The target's only tryptophan sits on a strand beside a loop rich in aspartates, offering a binder a broad aromatic surface next to a patch of negative charge. The target was ThiS, a thiamine biosynthesis protein from Verrucomicrobiota, and the binder was a nanobody. All structures and binding changes described here were predicted by computation, not observed.

Target sequence: MNISLNDEPHEIAEGMKLKDFLVKLDLDDFNGWAIAINENVIPRDTFHAVVLHEGDKLLLIQATQGG

Starting nanobody: QVQLQESGGGLVQAGGSLRLSCAASGITLSKYNGAWYRQTPGKQRERIAIIYYFGGTNYVDSVKGRFTISRDDAKNTMYLQMNSLIPEDTAVYYCNLRDVITIDGESFWGRGTQVTVSS

This is the structural model for those sequences.
């Protein structure tokens, strides 16, 4: 199935969970990061229950990123 | 053909600084997650710093506040700024690029550069 992360298309396995997708990205320390799916902010304590669907638009932002 | 070339390693006294460079050719560095790994004899390689293709960074606790990963897309080069070095930082340092966009994405590795921190 196809999703996007920060407007970049990703092809992923059908029914992949959000947590497994973040592991695929090598993002295993989420402190200082926030994620939204289809413009809805996802609380960190719910990541284990979120299942990704075809066409989901993910936005991932690091709050402590410096210039 | 893809090549990653590390440079900037060497011998430094404790408390000193080094800047490692990873120059990429045959590949566009900004399309990949970039990472620095290090390895001491008899141990597995560990990832110590990562810069994501979508921006942002993460570090292992042992280097947070001392090391900074960055990249220069115009030079197709990734860097590791290493400050406040301690003898425990002595290792071979490897740069790595990993495709996290495709299902079966590839990784590419440099040959490594030795960093030795004397007490």
């Amino acid at each position: 199935m196809n999703i996007s992360l920060n407007d970049e298309p990703h092809e992923i396995a059908e029914g992949m969970k959000l947590k497994d997708f973040l592991v695929k990205l090598d993002l295993d320390d989420f402190n200082g990061w926030a994620i939204a799916i289809n413009e809805n902010v996802i609380p960190r304590d719910t990541f284990h229950a979120v299942v990704l669907h075809e066409g989901d638009k993910l936005l991932l932002i690091q709050a402590t990123q410096g210039g | 053909q893809v090549q990653l070339q590390e440079s900037g390693g060497g011998l430094v006294q404790a408390g000193g600084s080094l800047r490692l460079s990873c120059a990429a050719s045959g590949i566009t560095l900004s399309k990949y997650n970039g990472a620095w790994y290090r390895q001491t004899p008899g141990k597995q390689r560990e990832r110590i710093a990562i810069i994501y293709y979508f921006g942002g960074t993460n570090y292992v606790d042992s280097v947070k506040g001392r090391f900074t990963i960055s990249r220069d897309d115009a030079k197709n080069t990734m860097y590791l700024q290493m400050n406040s070095l301690i003898p425990e930082d002595t290792a071979v340092y490897y740069c790595n690029l990993r495709d996290v966009i495709t299902i079966d994405g590839e990784s590419f590795w440099g040959r490594g550069t030795q960093v030795t921190v004397s007490s």

Residues are numbered sequentially along each chain, without an antibody numbering scheme, and substitutions always refer to the binder.

In the starting model, the binder's CDR2 loop placed Tyr52 against target Asp26, Leu27 and Trp33, and Phe54 against target Leu5, Trp33 and Leu60. Binder Arg47, Lys64 and Arg98 formed salt bridges with the acidic loop of Asp26, Asp28 and Asp29. CDR3 ran from the target's helical Lys24 and Leu25 to the strand spanning Glu8 to Ile12. This design was the first running best.

## Trial 1: position 56

G56Y was predicted to hurt binding. Gly56, in CDR2, had only grazed target Trp33, Gln62 and Gln65. The tyrosine rested against Trp33, but binder Phe54 lost its contact with that ring, and binder Asn58 lost its hydrogen bonds to Trp33 and the Asp29 backbone. The added bulk probably displaced neighbours that already served the tryptophan well.

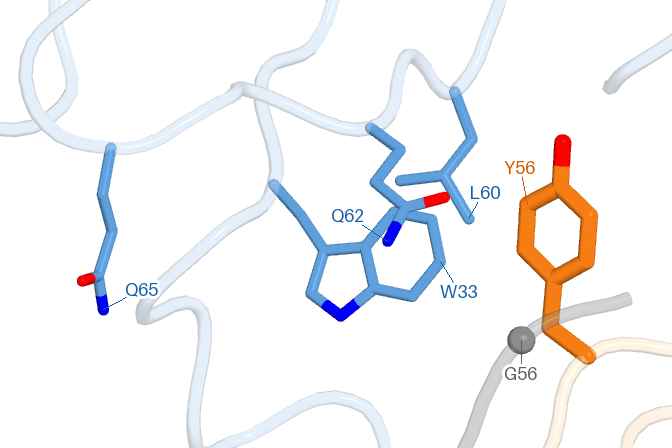
G56Y near target Trp33, Leu60, Gln62 and Gln65, with the old side chain gray, the new one orange and target residues blue. Dashes in these pictures mark polar contacts in a single prediction; the text goes by what most predictions agree on, which may be fewer bonds.

## Trial 2: position 100

With the running best as the baseline, V100I sharply lowered predicted affinity. Val100, in CDR3, had nestled against target Leu25 while its backbone hydrogen-bonded to Lys24. The variant could not be placed reliably on the target, so a lack of room for the extra carbon is only a guess.

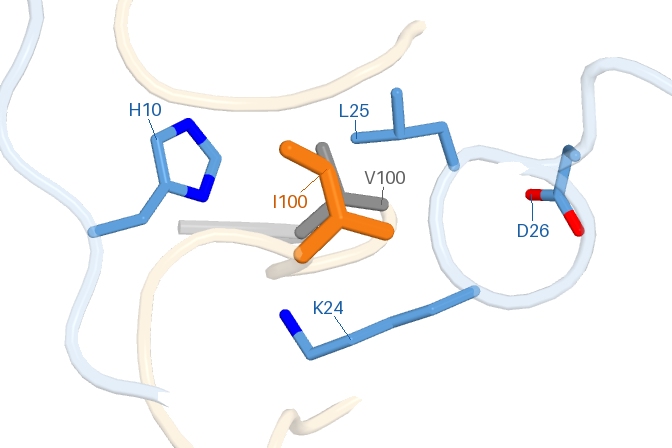
V100I near target His10, Lys24, Leu25 and Asp26.

## Trial 3: position 52

The predicted effect of Y52L was weaker binding. The tyrosine had covered target Asp26, Leu27 and Trp33 and hydrogen-bonded to the Asp26 backbone, whereas leucine merely brushed these residues. Binder Arg47, Thr57 and Asn58 also lost hydrogen bonds, although others formed elsewhere. A shorter, branched side chain apparently could not fill the space of a flat ring.

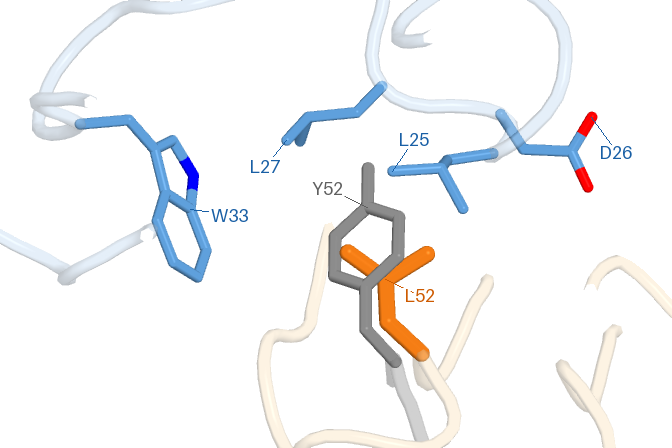
Y52L near target Leu25, Asp26, Leu27 and Trp33.

## Trial 4: positions 50 and 101

I50V/I101N was a heavy loser for predicted binding. In CDR2, shortening Ile50 to valine left little of its contact with target Asp26. In CDR3, Asn101 hydrogen-bonded to target His10 and the Glu11 backbone but gave up the isoleucine's contact with Glu8. The new polar bonds may have been a poor trade for nonpolar surface, though neither substitution can be blamed individually.

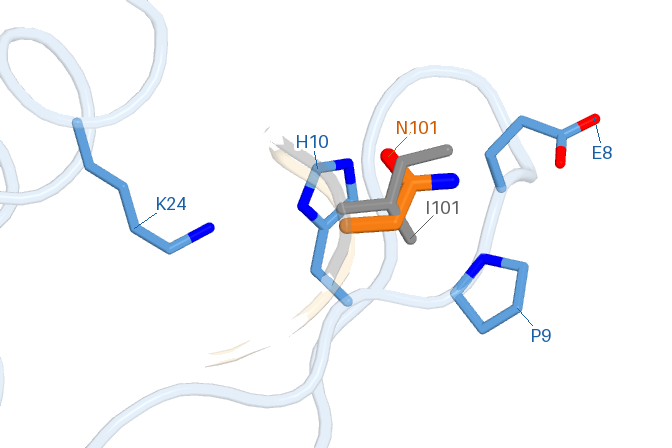
I101N near target Glu8, Pro9, His10 and Lys24.

## Trial 5: position 52

Binding-wise, the Y52W variant was impaired in the model. Tryptophan still covered target Asp26, Leu27 and Trp33, and its hydrogen bond went to the backbone of Leu25 instead of Asp26. However, binder Asn58 lost its bonds to target Asp29 and Trp33, and binder Lys64 lost its salt bridge to Asp29. The larger ring may have nudged that edge of the interface apart.

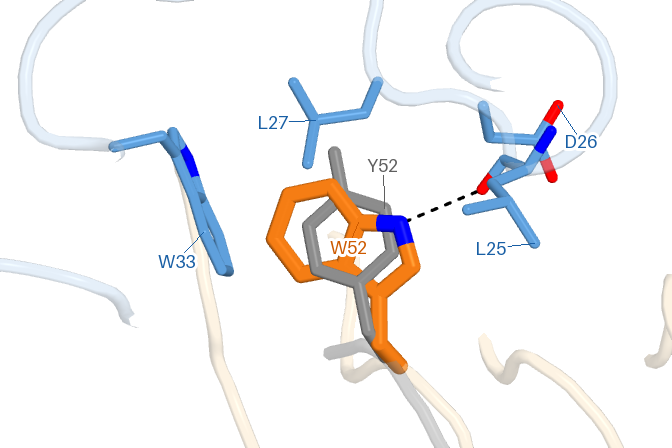
Y52W near target Leu25, Asp26, Leu27 and Trp33.

## Trial 6: position 52

Y52F was predicted to help binding. Phenylalanine kept the ring against target Asp26, Leu27 and Trp33, giving up only the hydrogen bond to the Asp26 backbone. The contacts alone do not explain the gain. Burying a hydroxyl means stripping away its water, and this bond may not have repaid that cost. Y52F was carried forward into the running best.

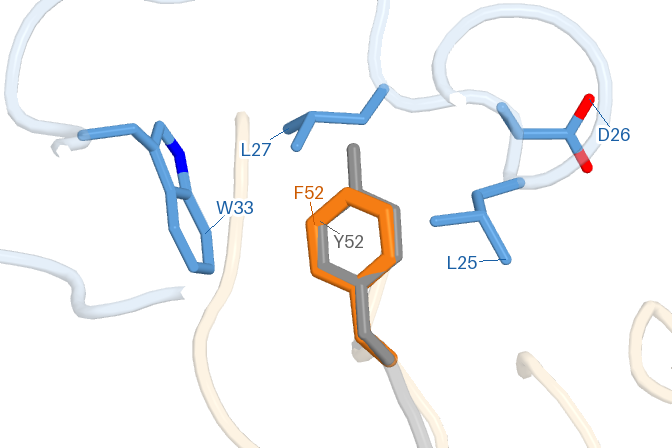
Y52F near target Leu25, Asp26, Leu27 and Trp33.

## Trial 7: positions 101 and 103

Relative to the running best, I101L/I103P lowered computed affinity. Leu101 kept the contact with target His10 but not Glu8. Further along CDR3, Ile103 had lain against target Glu11, while proline only skimmed Lys24. Proline restricts the backbone and has no amide hydrogen to donate, which may suit a loop beside a strand poorly, but its effect was not isolated.

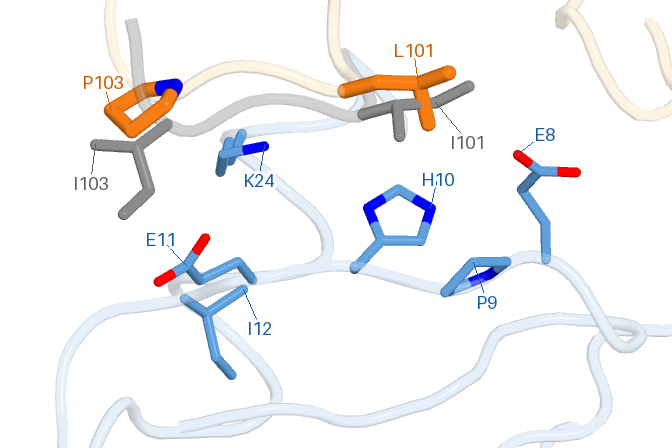
I101L/I103P near target Glu8, His10, Glu11, Ile12 and Lys24.

## Trial 8: position 55

The expected effect of G55I was much weaker binding. Gly55, in CDR2, had lightly touched target Trp33, whereas isoleucine reached Ile61 and Gln62. Binder Phe52 shifted from target Trp33 to Phe30, and binder Arg47 lost its salt bridge to Asp28 and its bond to the Asp26 backbone. The loop probably needed glycine's small size or backbone freedom to sit as before.

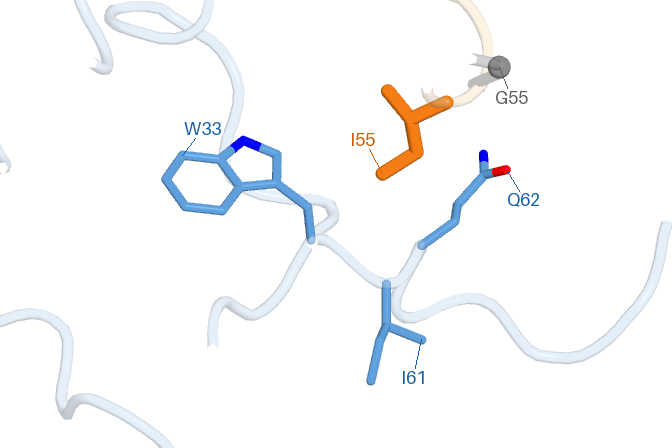
G55I near target Trp33, Ile61 and Gln62.

## Trial 9: position 103

I103L came out neutral for predicted binding. Isoleucine had rested on target Glu11, and leucine made only glancing contact there, suggesting that this side-chain contact contributed little. The running best kept Ile103.

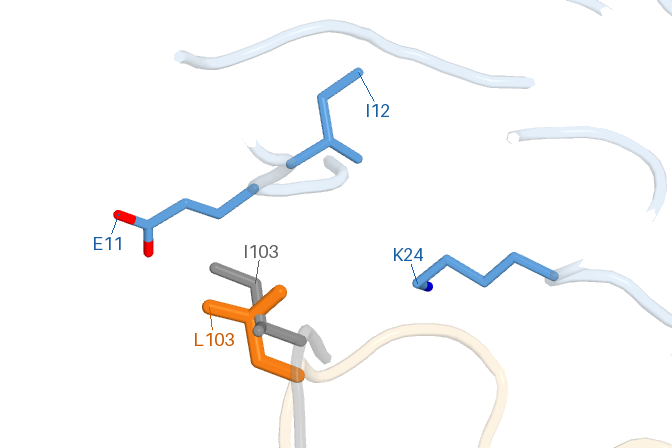
I103L near target Glu11, Ile12 and Lys24.

## Trial 10: positions 55 and 101

The G55F/I101V variant was badly impaired in its modelled binding. Phe55 reached target Leu27, Leu60 and Gln62, while Val101 kept His10, lost Glu8 and bonded to the Glu11 backbone. As with G55I, binder Phe52 left target Trp33 and binder Arg47 left Asp28. That repetition points toward bulk at position 55, although the valine may have contributed.

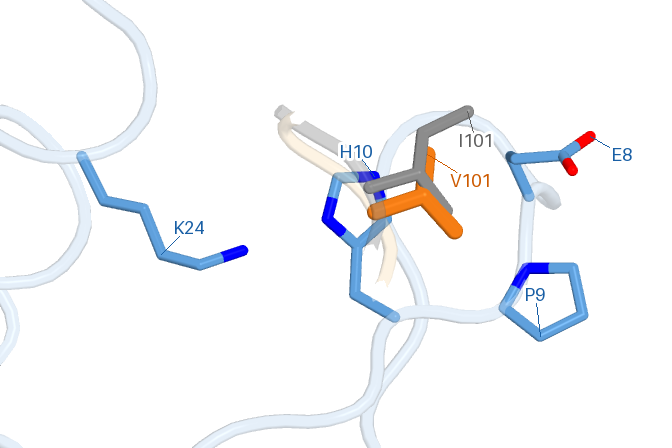
I101V near target Glu8, Pro9, His10 and Lys24.

## Trial 11: positions 98 and 101

R98K/I101L was predicted to help binding. In CDR3, Lys98 preserved the arginine's salt bridge to target Asp26 and added a hydrogen bond to the Lys24 backbone. Leu101 stayed against target Glu8 and His10 and paired its backbone with that of Glu11. Binder Ile103 also gained backbone pairing with Glu11, Val100 bonded to target His10, and Tyr53 bonded to the target's Leu5 backbone.

CDR3 seems to have settled more closely along the strand. Neither substitution can take the credit alone, since I101L had also appeared in a losing pair. Both joined Y52F in the running best.

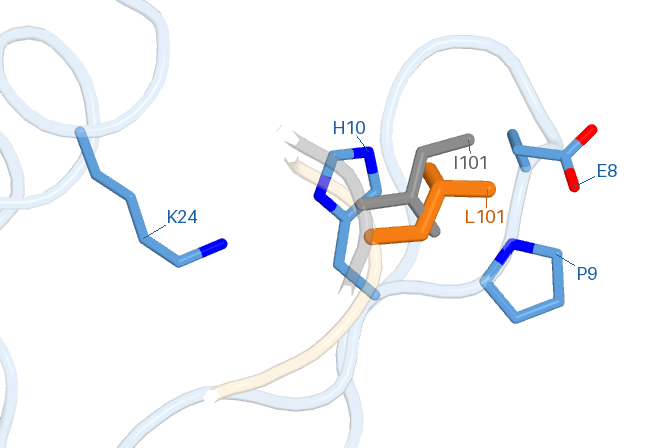
I101L near target Glu8, Pro9, His10 and Lys24.

## Trial 12: position 52

Against the new running best, F52I greatly lowered predicted affinity. Isoleucine touched target Leu27 and Phe30 but abandoned Asp26 and Trp33. Binder Arg47, Thr57 and Asn58 lost their links to target Asp28, Gln62 and Trp33, respectively. As with leucine, being hydrophobic seemed insufficient without the ring's shape.

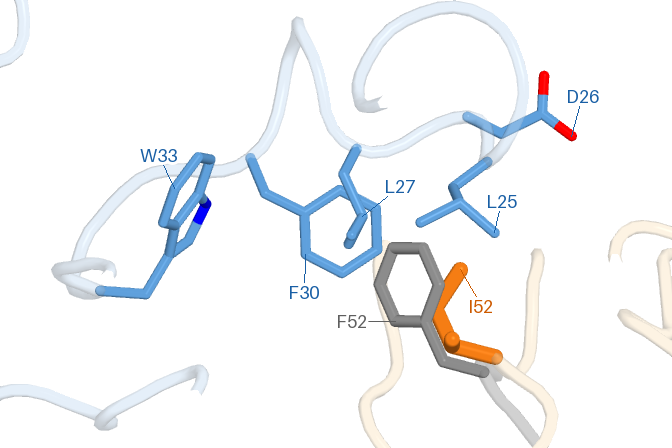
F52I near target Leu25, Asp26, Leu27, Phe30 and Trp33.

## Trial 13: positions 29 and 52

The computed effect of L29I/F52Y was weaker binding. Binder position 29, in CDR1, had no lasting contact with the target in either form. Tyr52 kept the ring contacts and restored the hydrogen bond to the target's Asp26 backbone. The outcome agreed with the earlier preference for phenylalanine, though an indirect effect of L29I cannot be excluded.

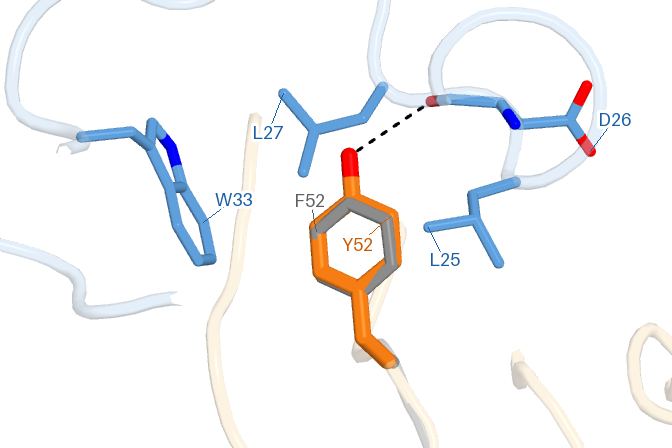
F52Y near target Leu25, Asp26, Leu27 and Trp33.

## Trial 14: positions 52 and 54

F52S/F54P was a heavy loser in the binding prediction. It removed both CDR2 rings that had flanked target Trp33 and covered Leu5, Leu27 and Leu60. No dependable bound arrangement emerged, so the new contacts are unknown. Lost nonpolar surface and a proline-constrained loop are both plausible causes.

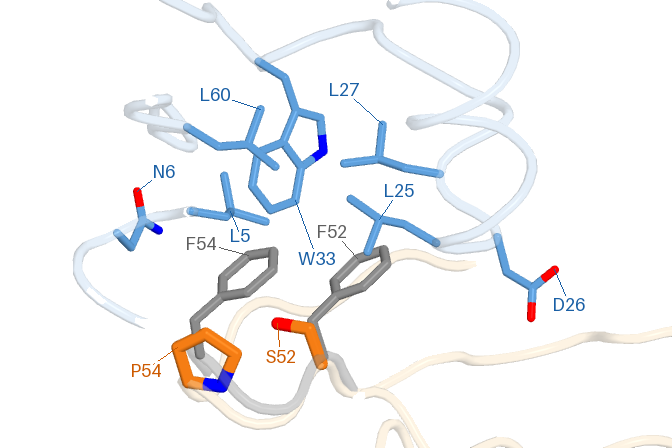
F52S/F54P laid onto the earlier design's pose, near target Leu5, Asp26, Leu27, Trp33 and Leu60.

## Trial 15: positions 52 and 56

Binding-wise, F52L/G56Y was predicted to be impaired. Leu52 left target Asp26 and Trp33, touching Leu27 and Phe30, while Tyr56 met Phe30 and Leu60 where glycine had made little contact. Binder Phe54 and Asn58 both lost Trp33. Leucine and tyrosine had each fared poorly at these positions before, and the new contacts around target Phe30 apparently did not compensate.

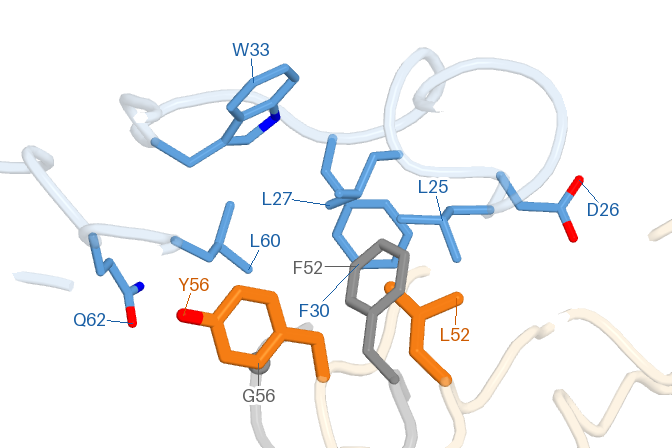
F52L/G56Y near target Asp26, Leu27, Phe30, Trp33, Leu60 and Gln62.

## Trial 16: position 52

F52R hurt predicted binding severely. Arginine might seem a natural partner for an acidic loop, but it hydrogen-bonded to the backbone of target Leu25 and Asp26 without forming a salt bridge. It kept the ring's contact with Leu27 and lost Trp33, while binder Arg47 lost target Asp28. A charge in this largely nonpolar spot was probably costly.

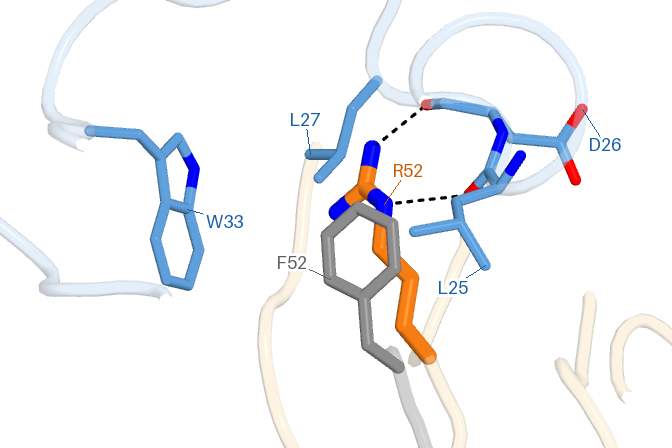
F52R near target Leu25, Asp26, Leu27 and Trp33.

## Trial 17: positions 53 and 54

Compared with the running best, Y53F/F54L sharply lowered computed affinity. Tyr53, in CDR2, had lain against target Glu8 and His10 and hydrogen-bonded to His10 and the Leu5 backbone. Phe54 had covered target Leu5, Trp33 and Leu60. The variant's placement was too uncertain to interpret, so the missing hydroxyl, the missing ring or both could be responsible.

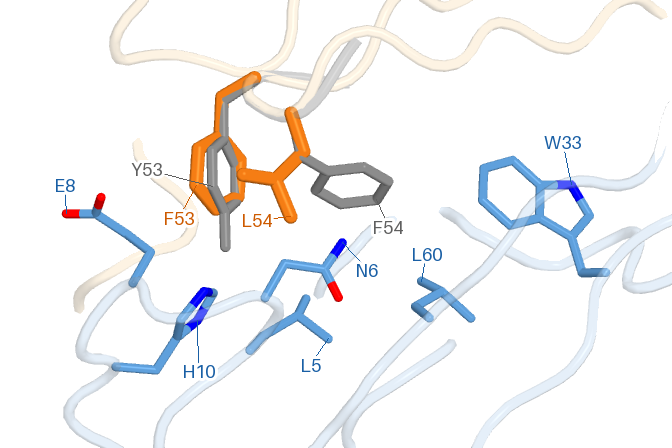
Y53F/F54L laid onto the earlier design's pose, near target Leu5, Glu8, His10, Trp33 and Leu60.

## Trial 18: position 58

The expected effect of N58V was far weaker binding. Asn58, in CDR2, had hydrogen-bonded to target Trp33 and the Asp29 backbone. Valine still touched Trp33, but its side chain cannot make such bonds. Binder Lys64 also lost its salt bridge to Asp29, and Phe52 slipped off target Asp26. The amide probably helped secure this edge of the interface.

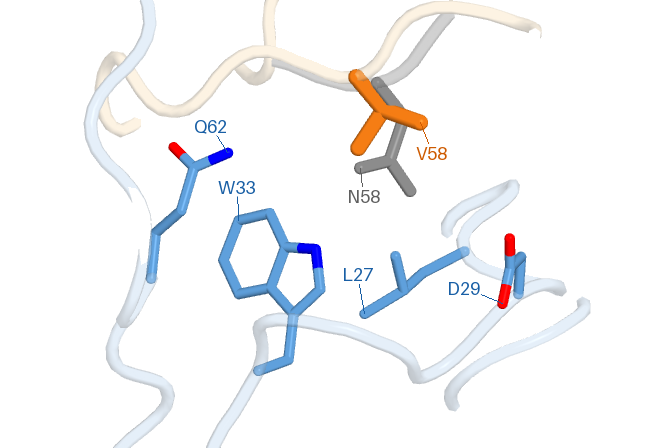
N58V near target Leu27, Asp29, Trp33 and Gln62.

## Trial 19: positions 53 and 58

Y53I/N58K was a heavy loser for modelled binding. It removed the tyrosine that engaged target Leu5, Glu8 and His10, along with the asparagine linking Asp29 and Trp33. The model found no trustworthy placement, so it could not show whether the lysine might reach a nearby aspartate, or which substitution mattered more.

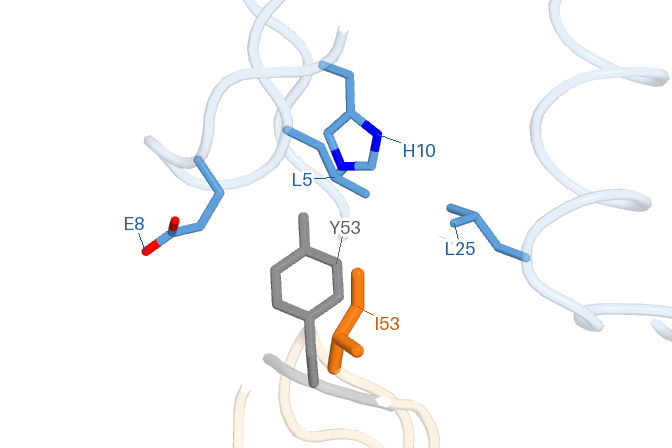
Y53I near target Leu5, Glu8, His10 and Leu25.

## What the target wants

The best design overall came from trial 11 and carried Y52F/R98K/I101L. It was predicted to bind better than the starting nanobody, with a confidently modelled interface.

Final nanobody: QVQLQESGGGLVQAGGSLRLSCAASGITLSKYNGAWYRQTPGKQRERIAIIFYFGGTNYVDSVKGRFTISRDDAKNTMYLQMNSLIPEDTAVYYCNLKDVLTIDGESFWGRGTQVTVSS

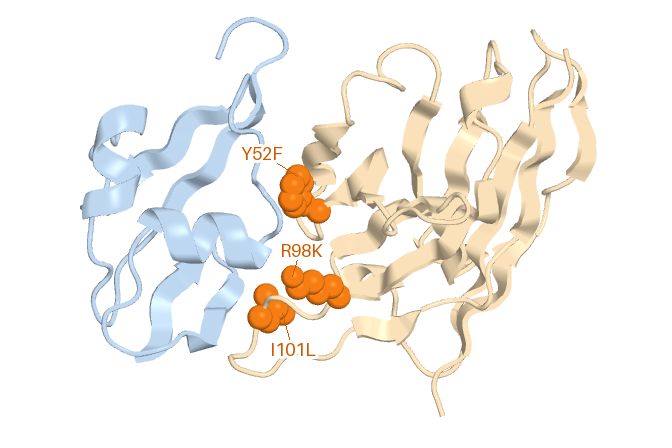
The whole final complex, with the target pale blue, the binder pale orange and the side chains that differ from the start as orange spheres.

The predictions favored an aromatic core around target Trp33. Binder position 52 did best with phenylalanine, ahead of tyrosine, tryptophan, aliphatic residues and arginine. They also supported keeping Phe54 against target Leu5 and Leu60 and Tyr53 against His10, although those positions were changed only in pairs.

Around that core, the favored design met the target's acidic loop with Arg47, Lys64 and Lys98, and used Asn58 to hydrogen-bond to Asp29 and Trp33. In CDR3, the predictions favored Val100 against target Leu25, and Leu101, together with Lys98, for a close fit along the Glu11 strand. Position 103 tolerated either isoleucine or leucine.

They argued against bulky replacements for binder Gly55 and Gly56, isoleucine at 100, and trading the amide at 58 for a nonpolar group. New contacts repeatedly failed to pay off when they cost the binder its existing hold on target Trp33 and the acidic loop.